The target was a protein from Pseudonocardiales annotated as "polyketide cyclase / dehydrase and lipid transport".

Target sequence: MPQVDLVSATFVVADPPRVAAAVHDEAFWRELWPGLALTVYQDRGVQGIRWNCSGALVGSCEVWLQQYGDGVIVHCYLRADLPPGQAAAAAGRTVRREVHRRQIQVNKVGFAFKDRLADRSSAGDDLPSSQA

Starting antibody Fv, with the heavy (H:) and light (L:) chains each numbered sequentially: VH: EVQLQESGPSLVKPSQTLSLTCSVTGDSISKKLWSWIRKFPGNKLEYMGYIFGIGNTNYHPSLKSRISITRDTSKNQHYLQLSSVTTEDTATYYCANGGLEYWGEGTLVTVSA VL: DIVLTQSPATLSVTPGDSVSLSCRASQSVFRALHWYQQKSHESPRLLIKYAKRLMSGIPSRFSGSGSGTDFTLSINSVETEDFGMYFCQQSRNPLYTFGGGTKLEIK

Here is the predicted structure of the unmutated complex.
């Protein structure tokens, strides 16, 4: 079990290729995974991206794009450990703080991403709309 | 305002490669989705494929062995190549953005001996 | 692939008539169905996104309805500028498809 095992999901009403193009932006990667050096080990196109990560954490992360209804569920995974050499007792507090910080950031990025990409209709909040 | 313009030869011989350029102004192509579409005689539209990200492409299955979509971000252009053309590839070719909101003017390409 | 079937193939009307154009999908596209107009010597013009969202600058006489597999584009009181081809397009699958089109022509 990795020390950090984070999962998040955000639903976006937008067409799959537009969502895929947006998650392939490196600026989005830096917002989603701050402080991590990322190396793509599998580009899944419209299904997402998988990275190896290093830096503040060592392990892997993924964005998985699940087509659902007329939109896309954007799944974010981070499975990583603190860098080698961390003391076990300090690692426990550090892990809890790191998970909390990263969960807040992923949720913030996911909400902003959803809001930017959503195509909304005139009918309801769950329907897409165009934004300039 | 985003504007797209197709360019390339209007006449191509059978078995040759059709090569078209889409020039984009008013937006950068580097981080967005870009499409090629064609309209056959008889008013039938076919979505040919797209490019995005670091060169990710997806192509219509019937074209997959013959089509290549590429880009040059320094020129803000993307390109269509269709190899081994036949008279059945005679069509008006359009480039468009990912949401198909902005289309080029289209260019008629005739494949004829 | 998702096949979109448009009917009728040709619709002949007099200006002032109200009309409905049909698009049927071979499987559910939910609301991911879009409508385009193409006049002679012009590029396609997006009219409606997501079944019923009217694009900016499109006259209010155009409207869309439906979801799932059955969709309708309606034109209330056709004007002479409305004649041309109309296409539906789905974006439910990553590789888009178009319907075969409906030609709206003057009677």

Every structure and every change in binding that we will discuss was predicted by computer, and none was measured at the bench.

## Mutant 1: H:Y50A and L:R53K

We began with a pair of mutations, H:Y50A and L:R53K. H:Tyr50, in CDR-H2, had rested against the target's Pro17, while L:Arg53, in CDR-L2, only grazed the target's Asp119 and Arg120. The mutant ranked worse than the starting design, which remained our baseline. It could not be placed reliably on the target. Losing an aromatic ring against proline seemed a likelier cause than exchanging two positive residues, but the mutations were not separated.

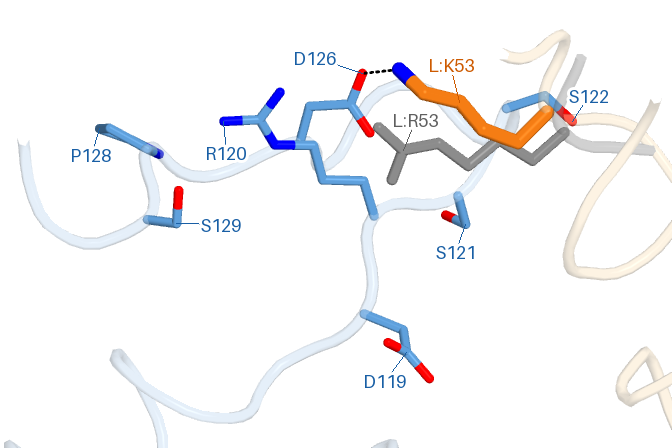
L:R53K is shown near the target's Asp119, Arg120 and Ser121, with the old side chain gray, the new one orange and target residues blue. Here and below, any dashes link polar atoms that lie close in one sampled model; the text goes by what most predictions agree on, which may be fewer bonds.

## Mutant 2: H:F52I

Next came H:F52I, in CDR-H2, where the phenylalanine had lain across the target's Ala20, Ala21, His24 and Gly45. Computed binding went down sharply, and no trustworthy complex emerged. Alanine and glycine leave a surface open to a broad, flat ring, and the smaller, branched isoleucine probably could not cover the same ground.

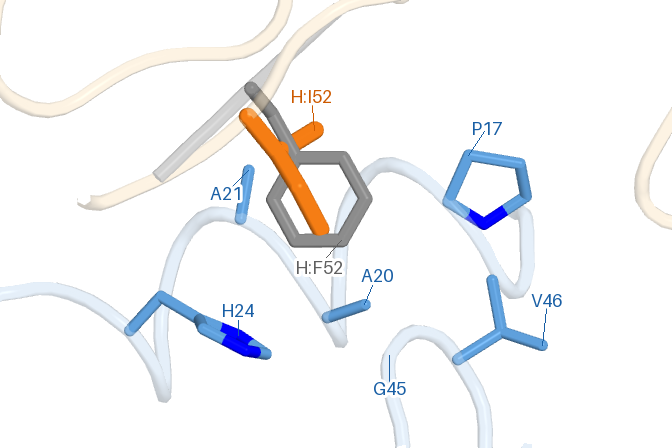
H:F52I is shown with the target's Ala20, Ala21, His24 and Gly45.

## Mutant 3: H:K31Y and L:F30R

H:K31Y and L:F30R changed the first CDR of each chain. H:Lys31 had leaned on the target's Asp25, and L:Phe30 on its Gly69 and Asp70. This was a much poorer predicted binder than the baseline, with no dependable structure to inspect. Removing a positive charge near one aspartate could have hurt, as could removing the ring beside the other.

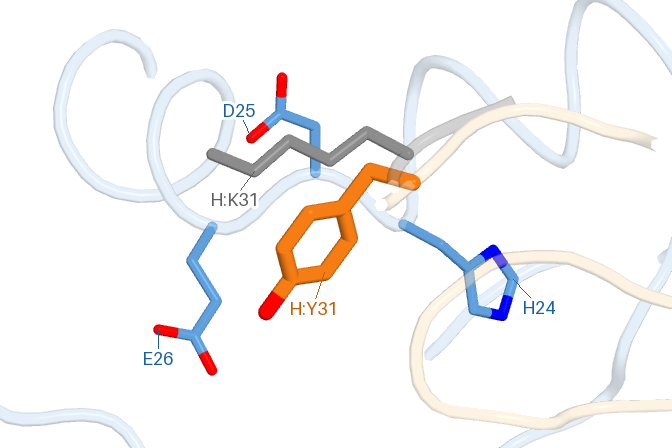
H:K31Y is overlaid on the baseline's pose, near the target's His24, Asp25 and Glu26.

## Mutant 4: H:L33V and L:F30G

Here two side chains shrank. H:L33V shortened a CDR-H1 leucine that touched the target's Pro17 and Arg18, and L:F30G removed the ring lying on its Gly69 and Asp70. The pair ranked far worse, and its position on the target was uncertain. Both mutations took away hydrophobic surface, and glycine may also have loosened CDR-L1, so either could have been responsible.

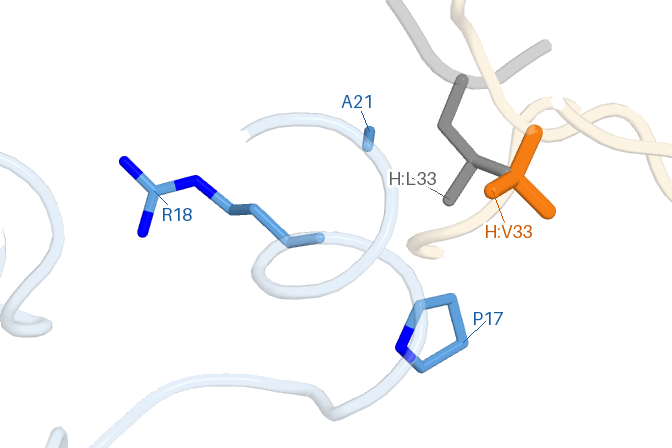
H:L33V appears beside the target's Pro17, Arg18 and Ala21.

## Mutant 5: H:G53M

H:G53M put a long, flexible side chain on a CDR-H2 glycine that had only brushed the target's His24. Computed binding went down a long way. Without a reliable complex, we had no contacts to explain it, though methionine may simply have found no snug fit there.

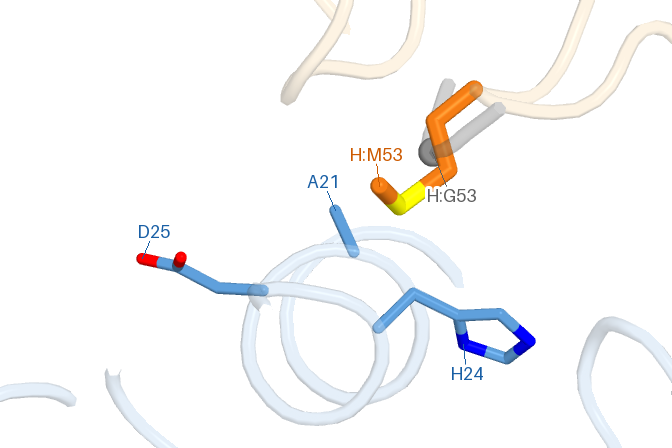
H:G53M is drawn with the target's Ala21, His24 and Asp25.

## Mutant 6: H:G99Y and L:Y50L

H:G99Y enlarged a CDR-H3 glycine that scarcely reached the target's Arg18. Alongside it, L:Y50L replaced a CDR-L2 tyrosine that hydrogen-bonded to the backbone of the target's Asp15. The mutant ranked far worse and gave no convincing binding geometry. Leucine has no hydroxyl for that bond, and the new tyrosine may have crowded CDR-H3, but we could not tell which mattered.

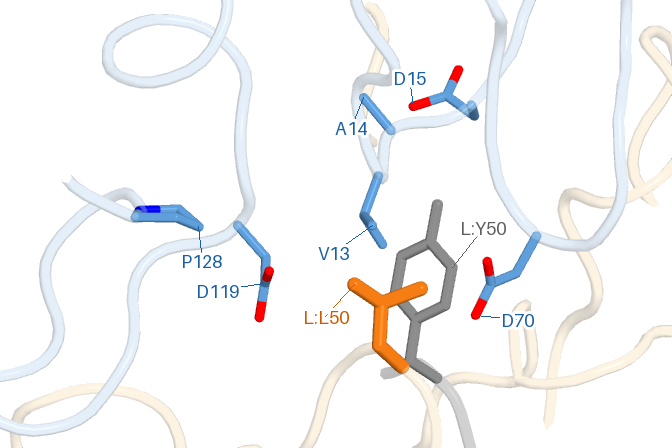
L:Y50L is shown among the target's Val13, Asp15, Asp70 and Asp119.

## Mutant 7: H:I54K

Back in CDR-H2, H:I54K replaced an isoleucine that made only a glancing contact with the target's Asp43. The result was a better predicted binder, and it became the baseline. The lysine formed a salt bridge with the target's Glu26. A long, positive side chain apparently suited this acidic edge better than a hydrophobic one with little to touch.

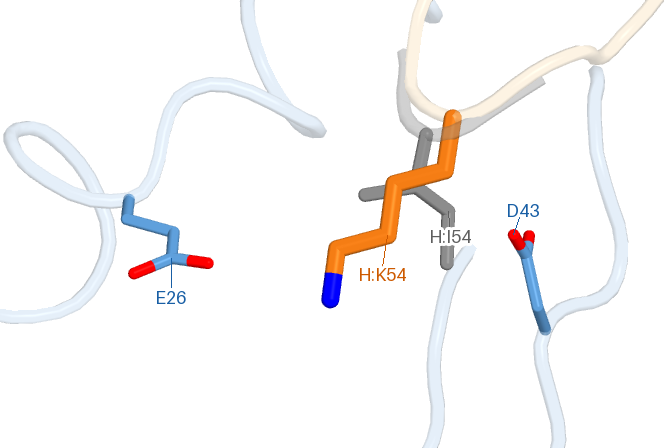
H:I54K appears with the target's Glu26 and Asp43.

## Mutant 8: H:Y50F

H:Y50F removed just the hydroxyl from the tyrosine on the target's Pro17. Computed binding went down, so the tyrosine stayed.

Phenylalanine still met the target's Pro17 and also reached its Val46, but polar contacts changed elsewhere. L:Arg92 lost a hydrogen bond to the target's Gln67, and L:Tyr96 lost one to its Asp15. Meanwhile L:Tyr50 and L:Ser91 gained bonds to that aspartate, and H:Lys31 gained a salt bridge to the target's Asp25. The new contacts apparently did not repay the losses.

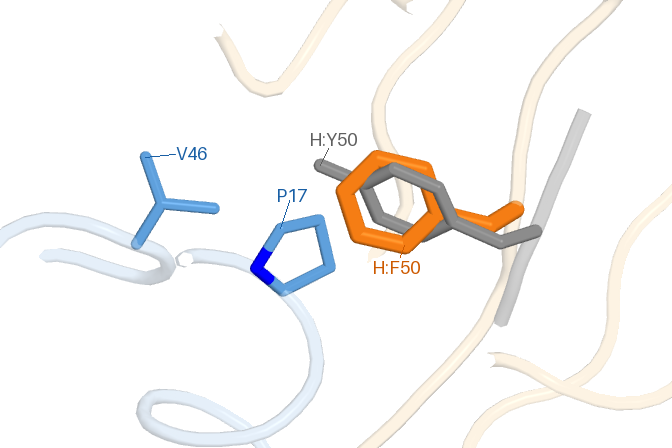
H:Y50F is drawn beside the target's Pro17 and Val46.

## Mutant 9: L:Y50R and L:S91A

L:Y50R and L:S91A both sat near the target's Asp15. L:Tyr50 had bonded to its backbone and touched the target's Val13, while L:Ser91, in CDR-L3, rested against the aspartate. The mutant ranked better, and both mutations joined H:I54K in the baseline.

The arginine kept the valine contact, formed salt bridges with the target's Asp15, Asp70 and Asp119, and hydrogen-bonded to the backbone of that Asp70. L:Ala91 packed where serine had, while L:Arg92 lost a hydrogen bond to the target's Gln67. A positive charge amid clustered aspartates was a plausible explanation, although this pair alone could not establish it.

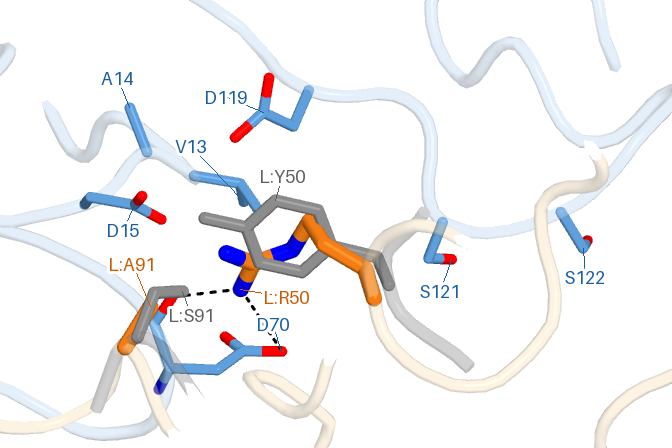
L:Y50R and L:S91A are shown with the target's Val13, Asp15, Asp70 and Asp119.

## Mutant 10: L:R50Y

L:R50Y turned the arginine bridging those aspartates back into tyrosine, leaving L:Ala91 in place. Computed binding went down steeply. The antibody shifted, and the tyrosine touched the target's Ala14 and hydrogen-bonded to its Asp15. L:His34 also bonded to that aspartate, while L:Arg53 left the target's Ser121. This reversal isolated the arginine's contribution, and suggested that neutral hydrogen bonds could not replace its salt bridges.

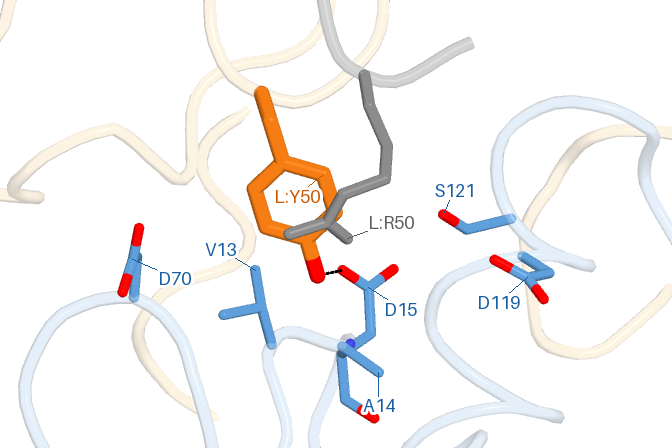
L:R50Y appears among the target's Ala14, Asp15, Asp70 and Asp119.

## Mutant 11: H:L33D

H:L33D put a negative charge where leucine had packed against the target's Pro17 and Arg18. It ranked far worse than the baseline. The aspartate touched the target's Ala21 and made no salt bridge with the arginine. H:Lys31 and L:Pro94 came away from the target's Asp25 and Val46, and L:His34 replaced L:Tyr96 as a hydrogen-bond partner of its Asp15. This spot seemed to need leucine's hydrophobic reach, despite the positive charge nearby.

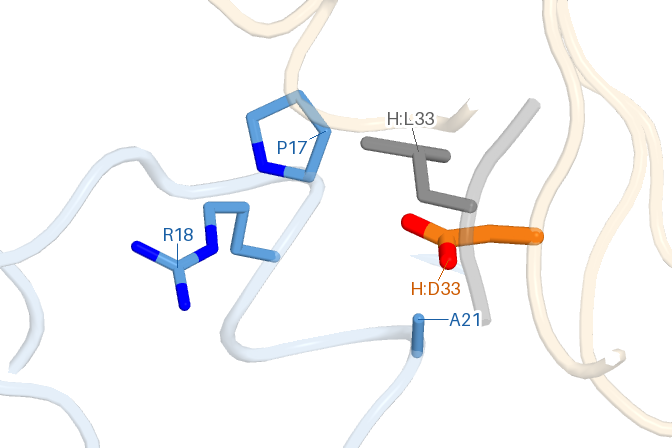
H:L33D is shown against the target's Pro17, Arg18 and Ala21.

## Mutant 12: H:F52I and L:V29F

H:F52I was now combined with L:V29F. In this baseline, H:Phe52 covered the target's Ala20, Ala21, His24, Gly45 and Val46, whereas L:Val29, in CDR-L1, hardly touched its Asp70. We got a far poorer predicted binder that could not be positioned with confidence. Given the earlier single mutant, losing the ring was probably enough, and the effect of L:V29F remained unknown.

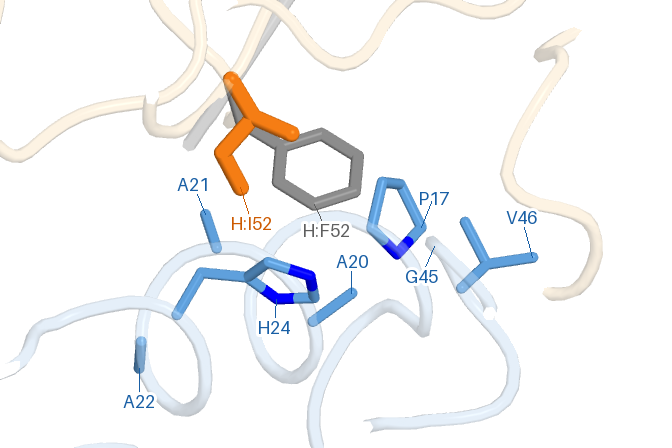
H:F52I is laid onto the baseline's pose, beside the target's Ala20, Ala21, His24, Gly45 and Val46.

## Mutant 13: H:Y50I and L:A91S

H:Y50I replaced the tyrosine on the target's Pro17 and Val46, and L:A91S restored serine where alanine touched its Asp15. Together they ranked worse.

In a shifted complex, isoleucine kept only the proline contact, and serine hydrogen-bonded to the aspartate. Among other rearrangements, the framework residue L:Lys49 moved away from the like charge of the target's Arg18 but lost its salt bridge to the target's Asp119. The result fitted a preference for H:Tyr50, without clearing the serine of blame.

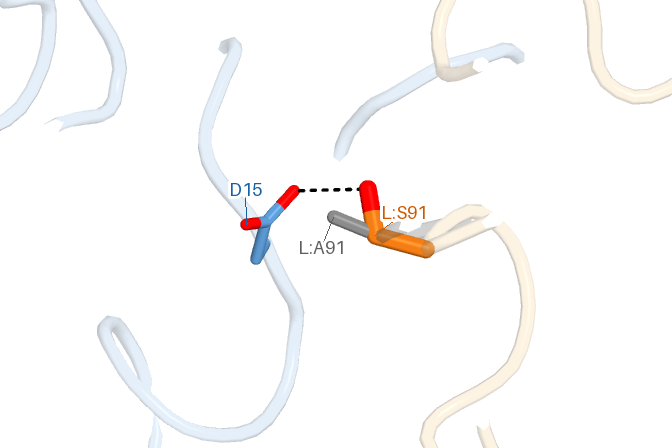
L:A91S is drawn next to the target's Asp15.

## Mutant 14: L:A91M and L:N93I

L:A91M and L:N93I both lay in CDR-L3, where alanine had touched the target's Asp15 and asparagine had hydrogen-bonded to its Gln67. Computed binding went down by a wide margin. Methionine still met the aspartate, but isoleucine only skimmed the glutamine. The antibody also moved, with losses that included H:Leu33 on the target's Arg18 and H:Phe52 on its Ala21. Added bulk, the missing hydrogen bond, or both may have displaced it.

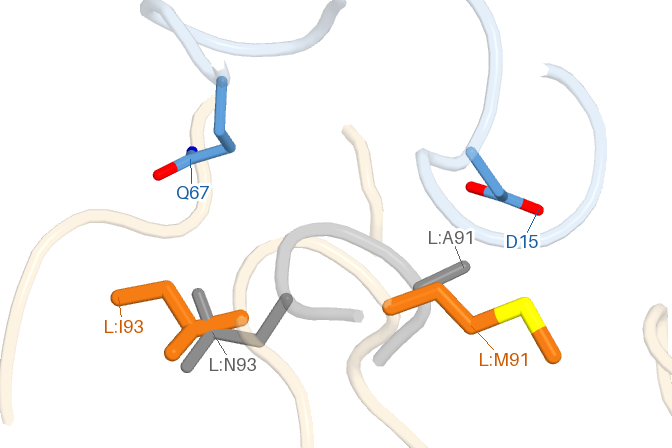
L:A91M and L:N93I appear with the target's Asp15 and Gln67.

## Mutant 15: H:G53Y and L:P94N

H:G53Y changed the glycine at the fringe of the target's His24, and L:P94N replaced a CDR-L3 proline resting on its Val46. This mutant was a better predicted binder, and both mutations entered the baseline.

The tyrosine packed against the target's His24 and Trp29, while the asparagine kept the valine contact and hydrogen-bonded to the target's Gln67. In exchange, L:Arg92 stopped packing on that glutamine, and H:Lys54 lost its salt bridge. A flat ring may have suited those aromatic neighbors in a way methionine had not, but the gain could equally have come from the asparagine.

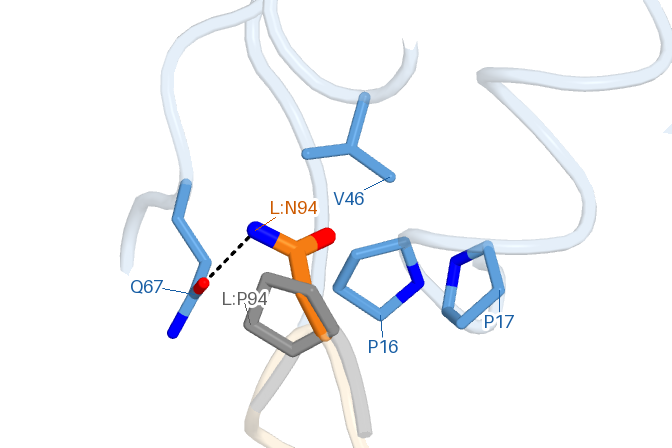
L:P94N is shown with the target's Pro16, Pro17, Val46 and Gln67.

## Mutant 16: L:N93I and L:Y96W

L:N93I was paired with L:Y96W in CDR-L3. By now L:Asn93 only brushed the target's Pro16, Pro17 and Gln67, whereas L:Tyr96 packed on its Asp15 and Pro17 and hydrogen-bonded to the aspartate. The mutant ranked far worse, with no credible complex. Tryptophan is bulkier and lacks tyrosine's hydroxyl, which may explain the drop, but L:N93I had now appeared in two poorly ranked pairs and could have contributed.

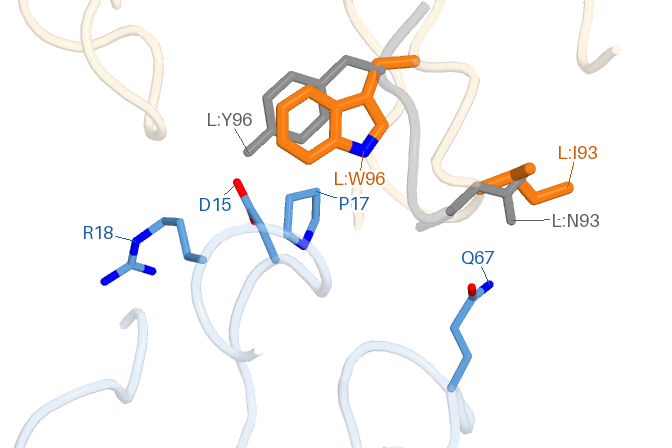
L:Y96W and L:N93I are overlaid on the baseline's pose, near the target's Asp15, Pro17, Arg18 and Gln67.

## The resulting design

The best design was mutant 15, carrying H:G53Y, H:I54K, L:Y50R, L:S91A and L:P94N. It ranked far better than the start, and its interface was predicted with moderate confidence.

Its sequence was: VH: EVQLQESGPSLVKPSQTLSLTCSVTGDSISKKLWSWIRKFPGNKLEYMGYIFYKGNTNYHPSLKSRISITRDTSKNQHYLQLSSVTTEDTATYYCANGGLEYWGEGTLVTVSA VL: DIVLTQSPATLSVTPGDSVSLSCRASQSVFRALHWYQQKSHESPRLLIKRAKRLMSGIPSRFSGSGSGTDFTLSINSVETEDFGMYFCQQARNNLYTFGGGTKLEIK

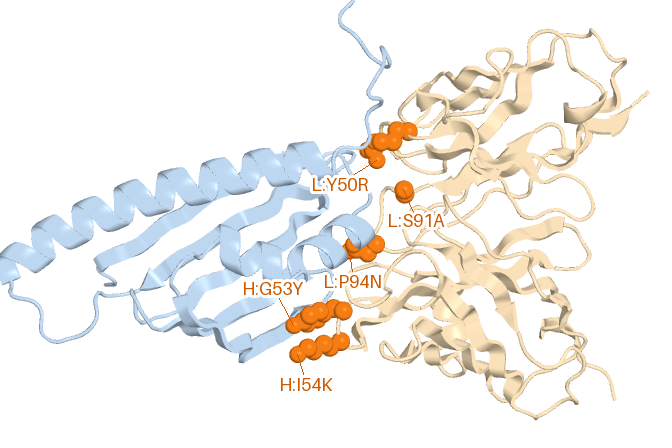
The whole final complex is shown with the target pale blue, the binder pale orange and the side chains that differ from the start as orange spheres.

So what did this target want from a binder? Around its Pro17 and the adjoining helix, the predictions favored broad rings and hydrophobic packing. Single mutations supported H:Phe52, H:Tyr50 and H:Leu33. H:Tyr53 extended that surface to the target's Trp29, and L:Asn94 offered a polar partner to its Gln67, though these two were favored only as a pair.

At the target's acidic loops, the predictions favored positive charge, above all L:Arg50. In the final model, it and L:Arg31 formed salt bridges with the target's Asp70, while L:Lys49 paired with its Asp119. H:Lys54 had also helped when introduced, although its bridge did not persist. With weaker evidence, from double mutants, the predictions favored a ring at L:Phe30, a small side chain at L:Ala91, and hydrogen-bonding groups at L:Asn93 and L:Tyr96.

The changes to avoid, by these predictions, were trimming the heavy chain's contact rings, putting an acid in place of H:Leu33, and trading the salt bridges of L:Arg50 for neutral hydrogen bonds.